Designing an antibody against a Methylobacterium LprI family protein

The target was a lysozyme inhibitor LprI family protein from Methylobacterium, or possibly one domain of it: MDDAEVGLAKAQDARQAKLDPNGRRNLDPAQKAWRRFRDLECQLETGYDAEHPDRNGSIMPMLIEECETAMTERRTRDLTDQLACPGGDMSCER

The starting antibody Fv, with heavy (H:) and light (L:) chains each numbered sequentially, was: VH: EVQLQQSGTVLARPGASVKMSCEASGYTYPFPAIHWVKQRPGQGLEWIGAIGTALGSTSYIQKFKGKAKLTAVTSTTSVYMELSSLTNEDSAVYYCTLADHHTHRDYWGQGTLVTVSA VL: EIVLTQSPVTLSVTPGDSVSLSCRASRDVGKLLHWFQQTSHESPRLLIKYASELASGIPSRFSGSGSGTDFTLSINSVETEDFGMYFCQQRYDLPYTFGGGTKLEIK

The predicted pose of the binder on its target:
């Protein structure tokens, strides 16, 4: 999880550096919304029980961390895909 | 309906390694954990460990650290257990299980028989 | 590791008798204690989840009670298909652990 958060932070900084003023204003709210989505989605996908927290057991942190890490890595790729086209990159040849 | 299908019977010699599989099908949520349980003939159940299927995070009981290795195939519900340095005490049926945290139902594979003999 | 101690080790009864099986945990596990049945040569099946909740498809003659460290599985009027092994398992803390089992056999 820590490595994924570091990777996301780096991708977000890199994207912010390439954006005009309007893009920079839009990036922060988009990331806040995505982070809330990640947290809620991982509760859904793992079966986290907020109404009976004593039923989750010590395995639930492992499942939540796996989900959040996987989603954070996917978001990092999403942010960097838009940066994957610095001059000469074959993925941008279009 | 959720089903866990395990690989077939293994005959092995002492000192060898064996790798067995467990494939889950029919469940509707990603990111389950697959648990592994040992049962020697005529004996009780021993929990070995669990693996998360998204990233392959593992938890083992101390007795099986270094003996069992759990791995998962990314983006699938197939997991594997490898047992190393086999001895006669490793002869057992090995079950994989899935506890569905949404429905609170338990699913068990049919078991994989491992027989270690000289 | 949380140790689960089941008693008795063996319980011999006549069909129709009512019985209770005990599981004692070395530490408080709340209600995250589950009961499994294993009859003949098949995989274990879940009987009772969360100490007292009947699992899907399990007959109402089975019931569970307890919280913390002391748990009981009760079978009201044992039937012939009920003979076999019964295991408790805690799912409170990793690593998960099983009790040693109680064998229910015909007298």

Everything said here about binding comes from computed structures and outcomes, with nothing measured.

Round 1 tried L:Glu53Tyr + L:Tyr96Ile, and predicted affinity decreased. In CDR-L2, L:Glu53 had formed a salt bridge with target Arg55. Tyrosine still hydrogen-bonded to the arginine and lay against it, but offered no opposite charge. In CDR-L3, isoleucine lost the contact that L:Tyr96 had made with target Ile59. The missing charge pair may have mattered, though neither mutation was tested alone.

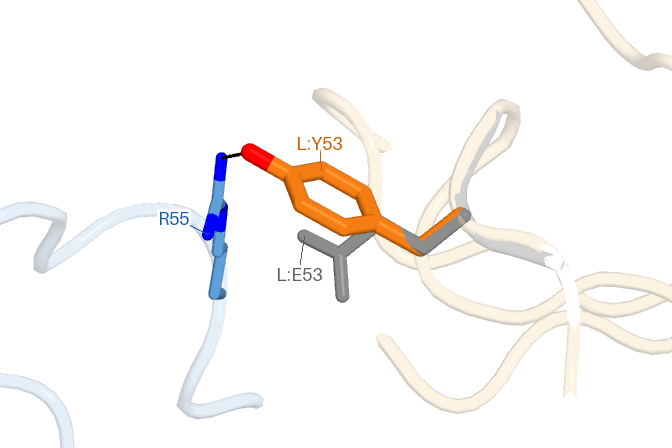
L:Glu53Tyr beside target Arg55, with the old binder laid onto the new pose, the old side chain gray, the new one orange and the target blue. Only one of the repeated predictions is pictured each time, with dashes for its possible hydrogen bonds; only those that persist from model to model count as bonds in the text.

Round 2 returned to the starting design for H:Phe31Tyr + H:His35Phe + L:Tyr96Phe, which was predicted to be tolerated. In CDR-H1, H:Tyr31 reached target Glu45 and Cys67, where phenylalanine had found no stable partner. H:Phe35 settled against target Ile59, which L:Phe96 also touched. The extra packing brought no clear gain, and the mutations were dropped.

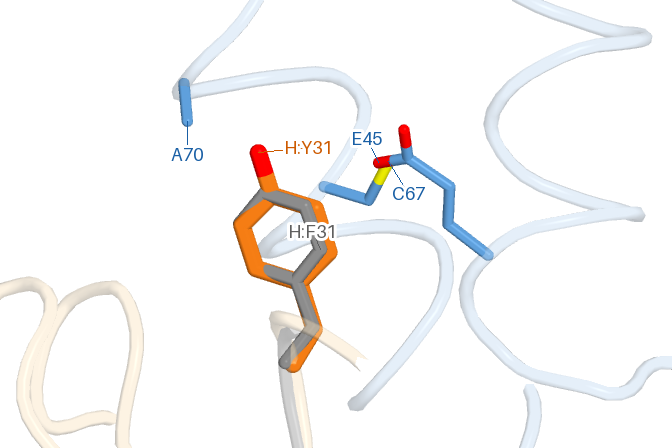
H:Phe31Tyr with target Glu45, Cys67 and Ala70.

In round 3, H:Gly56Arg + H:His102Gln was computed to be unfavorable. Glutamine in CDR-H3 kept histidine's hydrogen bond to the backbone of target Leu44 and added bonds to Glu45. In CDR-H2, however, the backbone hydrogen bond from H:Gly56 to target Glu66 disappeared. Glycine allows turns that other residues resist, so it may have suited this loop better.

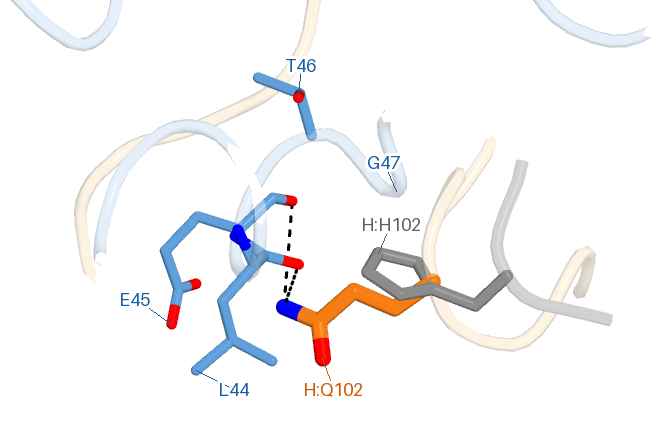
H:His102Gln with target Leu44 through Gly47.

Predicted affinity decreased in round 4 with H:Phe31Arg + H:Ala33Tyr + L:Asp93Tyr. Previously, H:Phe31 had lacked a stable contact, H:Ala33 had grazed target Ile59 and Leu63, and L:Asp93 had hydrogen-bonded to target Ser58. The variant could not be placed reliably, leaving no new contacts to explain the result.

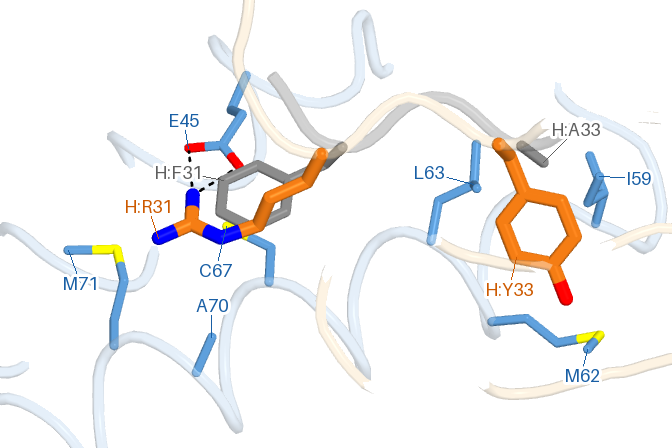
H:Phe31Arg + H:Ala33Tyr with target residues including Glu45, Ile59 and Leu63.

Round 5, L:Leu32Phe + L:Leu94Val, was predicted to be severely damaging. L:Leu32 in CDR-L1 had rested against target Arg55, while L:Leu94 in CDR-L3 had covered target Ser58 and Ile59 and bonded to Ser58 through its backbone. The new complex was too uncertain to show what became of these contacts.

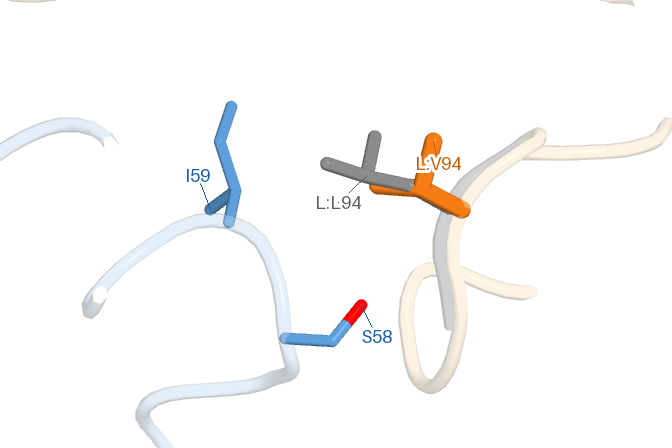
L:Leu94Val near target Ser58 and Ile59, with the variant laid onto the earlier design's pose.

Round 6 combined H:Gly56Ser + L:Leu32Phe and was far inferior by the score. The original residues had engaged target Glu66 and Arg55 respectively, and again no dependable binding arrangement emerged. Both setbacks involving L:Phe32 hinted that a rigid ring fitted poorly there, although another mutation accompanied it each time.

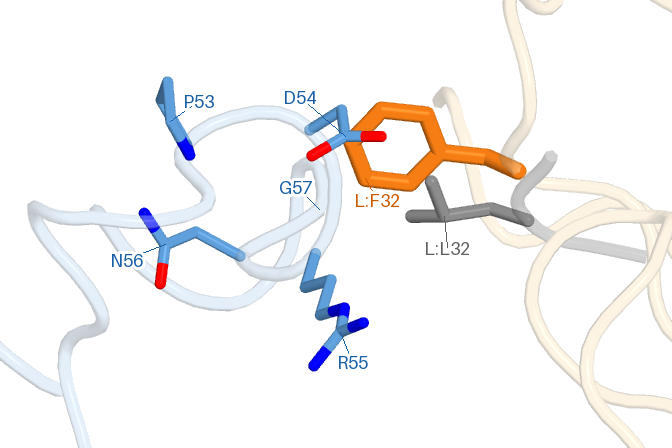
L:Leu32Phe with target Pro53 through Gly57.

With H:Pro32Asn + H:His102Leu in round 7, predicted affinity increased. Leucine gave up histidine's contacts with target Leu44 and Gly47, and asparagine, replacing a proline with no stable contact, only brushed target Leu63. Its neighbors gained more: H:Phe31 now met target Glu66 and Ala70, and H:Ala33 met target Ile59. Removing proline's backbone constraint may have let CDR-H1 settle closer. This design became the running best.

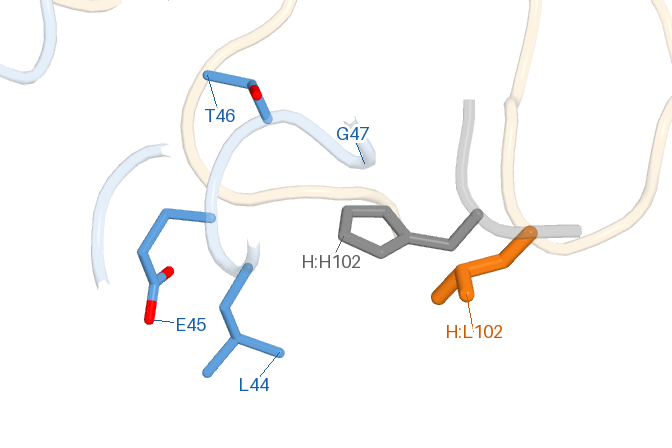
H:His102Leu with target Leu44 through Gly47.

Round 8 introduced H:Tyr29Asp + H:Ser57Gly, computed to be strongly unfavorable. H:Tyr29 in CDR-H1 had lain across target Glu45, Thr46 and Gly47, whereas aspartate put a negative charge close to Glu45. In CDR-H2, glycine retained a backbone bond to target Glu66 but lost serine's side-chain bond and its packing against Met62 and Glu66. Repulsion and lost contact plausibly both contributed.

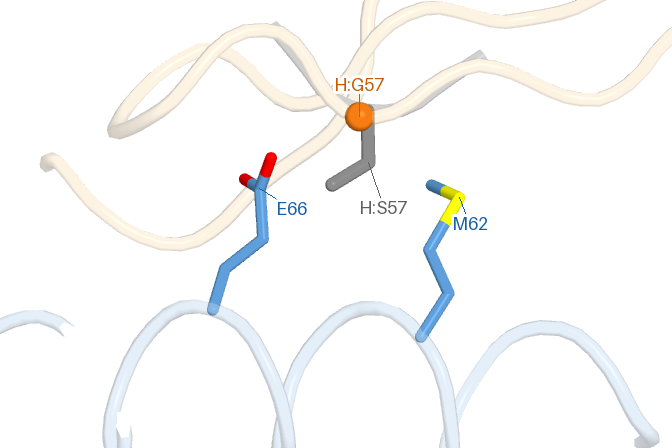
H:Ser57Gly with target Met62 and Glu66.

For H:Leu55Val + H:Gly56Pro in round 9, predicted affinity decreased sharply. Valine preserved leucine's contacts with target Glu66 and Thr69. Proline, which has no backbone amide hydrogen, lost glycine's bond to Glu66. Although H:Thr53 and H:Ala54 gained backbone bonds to that glutamate, CDR-H1 lost packing against target Glu45 and Ile59, suggesting that the antibody sat less snugly.

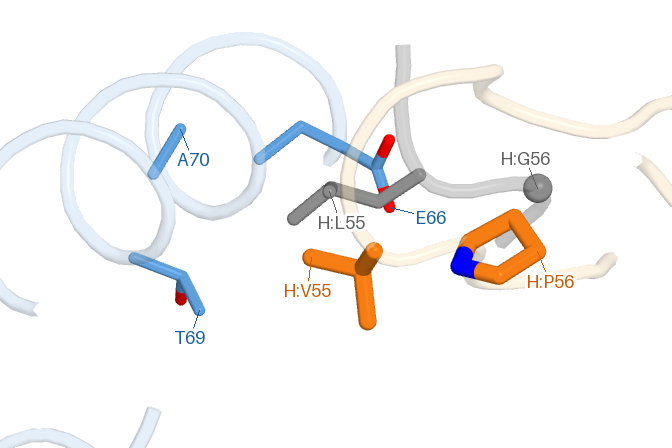
H:Leu55Val + H:Gly56Pro with target Glu66, Thr69 and Ala70.

Round 10, H:Leu102His + L:Tyr92Phe, was predicted to be advantageous. Where leucine had made no lasting contact, the restored histidine bonded to the backbone of target Glu45 and touched Gly47. L:Phe92 lost tyrosine's backbone-to-backbone bond with target Ser58, but L:Arg91 took up that role. The renewed CDR-H3 contact may have helped, and both mutations were carried into the running best alongside H:Asn32.

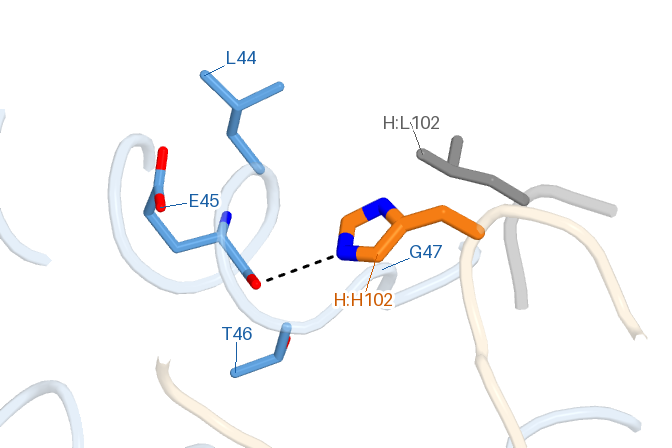
H:Leu102His with target Leu44 through Gly47.

In round 11, H:Ala54Tyr + H:Ser57Arg + H:His102Tyr was far inferior by the score. H:Tyr54 added packing along the target helix and a hydrogen bond to Glu73, and H:Arg57 formed a salt bridge with target Glu65. Yet serine's hold on target Glu66 vanished, as did histidine's bond to the target backbone and CDR-H1's packing against Ile59. Those losses apparently outweighed the attractive new contacts.

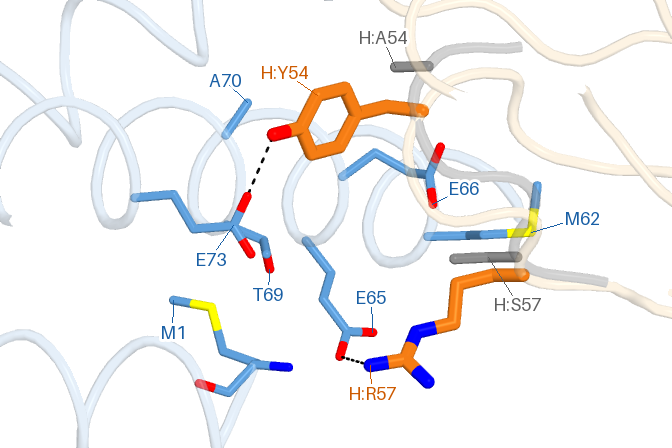
H:Ser57Arg + H:Ala54Tyr with target residues including Glu65, Glu66 and Glu73.

Round 12 tested H:Ser57Thr + L:Tyr96Ser, and predicted affinity was essentially unchanged. Threonine, which also carries a hydroxyl, reproduced serine's contacts with target Met62 and Glu66. L:Ser96 no longer reached target Ile59 and only skimmed Ser58, suggesting that the ring there was dispensable. The running best stayed as it was.

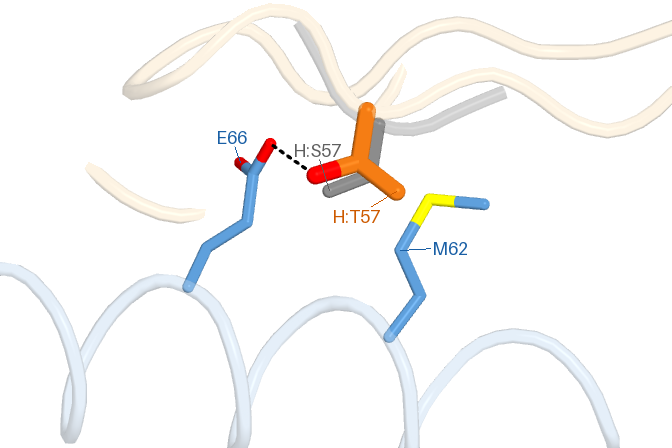
H:Ser57Thr with target Met62 and Glu66.

Round 13 brought H:Ser57Tyr + L:Asp93Gly + L:Tyr96Glu, which was computed to be favorable. H:Tyr57 gave up serine's side-chain bond to target Glu66 but kept the backbone bond and packing, while extending over Glu65 and hydrogen-bonding to Thr69. L:Gly93 lost a backbone bond to target Ser58, and L:Glu96 traded contact with Ile59 for a hydrogen bond to Ser58. Broader coverage of the helix may have helped, but the effects could not be separated. All three entered the running best.

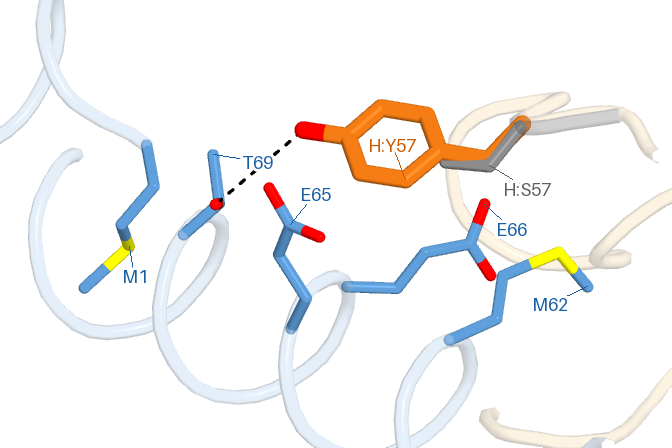
H:Ser57Tyr with target Met1, Met62, Glu65, Glu66 and Thr69.

In round 14, H:Tyr57His + L:Phe92His was about level by the score and was not kept. H:His57 covered the same target residues, Met62, Glu65 and Glu66, without bonding to Thr69, which suggested that tyrosine's hydroxyl was not essential. L:His92, like the phenylalanine before it, made only glancing contact with target Ser58.

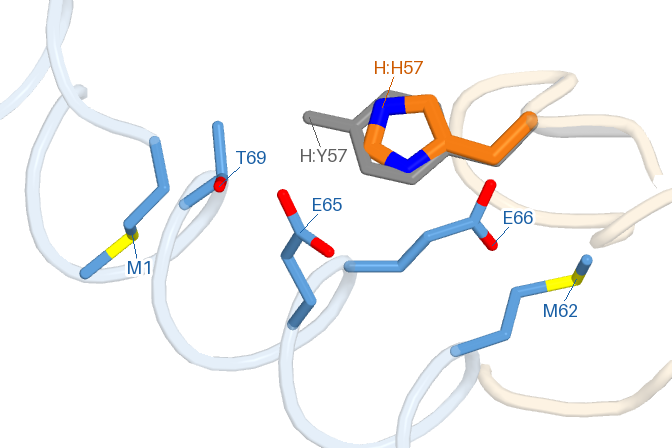
H:Tyr57His with target Met1, Met62, Glu65, Glu66 and Thr69.

Round 15, L:Tyr50His + L:Arg91His + L:Leu94Pro, was predicted to be damaging. L:His50 still lay against target Arg55, and L:Pro94 against target Ser58. L:His91 kept the backbone-to-backbone bond with Ser58 but lost the further bond that arginine's backbone had made to it. These modest changes did not clearly explain the decline.

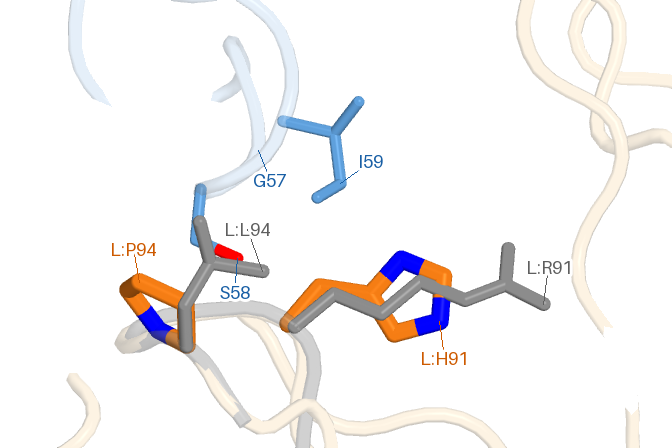
L:Arg91His + L:Leu94Pro with target Gly57, Ser58 and Ile59.

The overall best came from round 13 and was far superior to the start by the score, with a confidently predicted interface. It carried H:Pro32Asn + H:Ser57Tyr + L:Tyr92Phe + L:Asp93Gly + L:Tyr96Glu.

Its sequence was: VH: EVQLQQSGTVLARPGASVKMSCEASGYTYPFNAIHWVKQRPGQGLEWIGAIGTALGYTSYIQKFKGKAKLTAVTSTTSVYMELSSLTNEDSAVYYCTLADHHTHRDYWGQGTLVTVSA VL: EIVLTQSPVTLSVTPGDSVSLSCRASRDVGKLLHWFQQTSHESPRLLIKYASELASGIPSRFSGSGSGTDFTLSINSVETEDFGMYFCQQRFGLPETFGGGTKLEIK

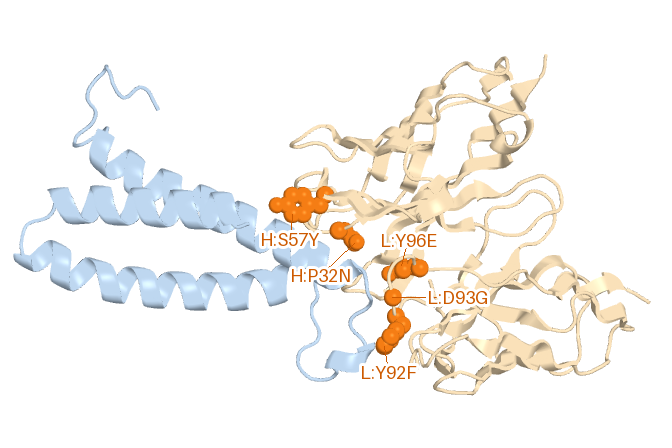
The whole final complex, with the target pale blue, the binder pale orange and side chains that differ from the start as orange spheres.

The predictions favored a binder that held target Glu66 with the backbone of H:Leu55, H:Gly56 and H:Tyr57. That seemed to call for glycine at H:56 and a side chain at H:57 that rested against both Met62 and Glu66, with tyrosine and histidine doing similarly well. With asparagine replacing proline at H:32, H:Phe31 spanned target Glu45, Thr46, Glu66 and Cys67, while H:Ala33 and H:His35 covered Ile59. In CDR-H3, H:His101 met target Met60 and Leu63, and the polar ring of H:His102 bonded to the target backbone.

On the light chain, the favored design surrounded target Arg55 with aliphatic L:Leu32, aromatic L:Tyr50 and acidic L:Glu53. It held target Ser58 through the L:Arg91 backbone, L:Leu94 packing and a hydrogen-bond acceptor at L:Glu96. The predictions argued against replacing H:Gly56, placing an acid near target Glu45, putting phenylalanine at L:32, removing the salt bridge to Arg55, or trading Glu66 contacts for a charge pair with Glu65. Because mutations always came in groups, each of these preferences remained an inference.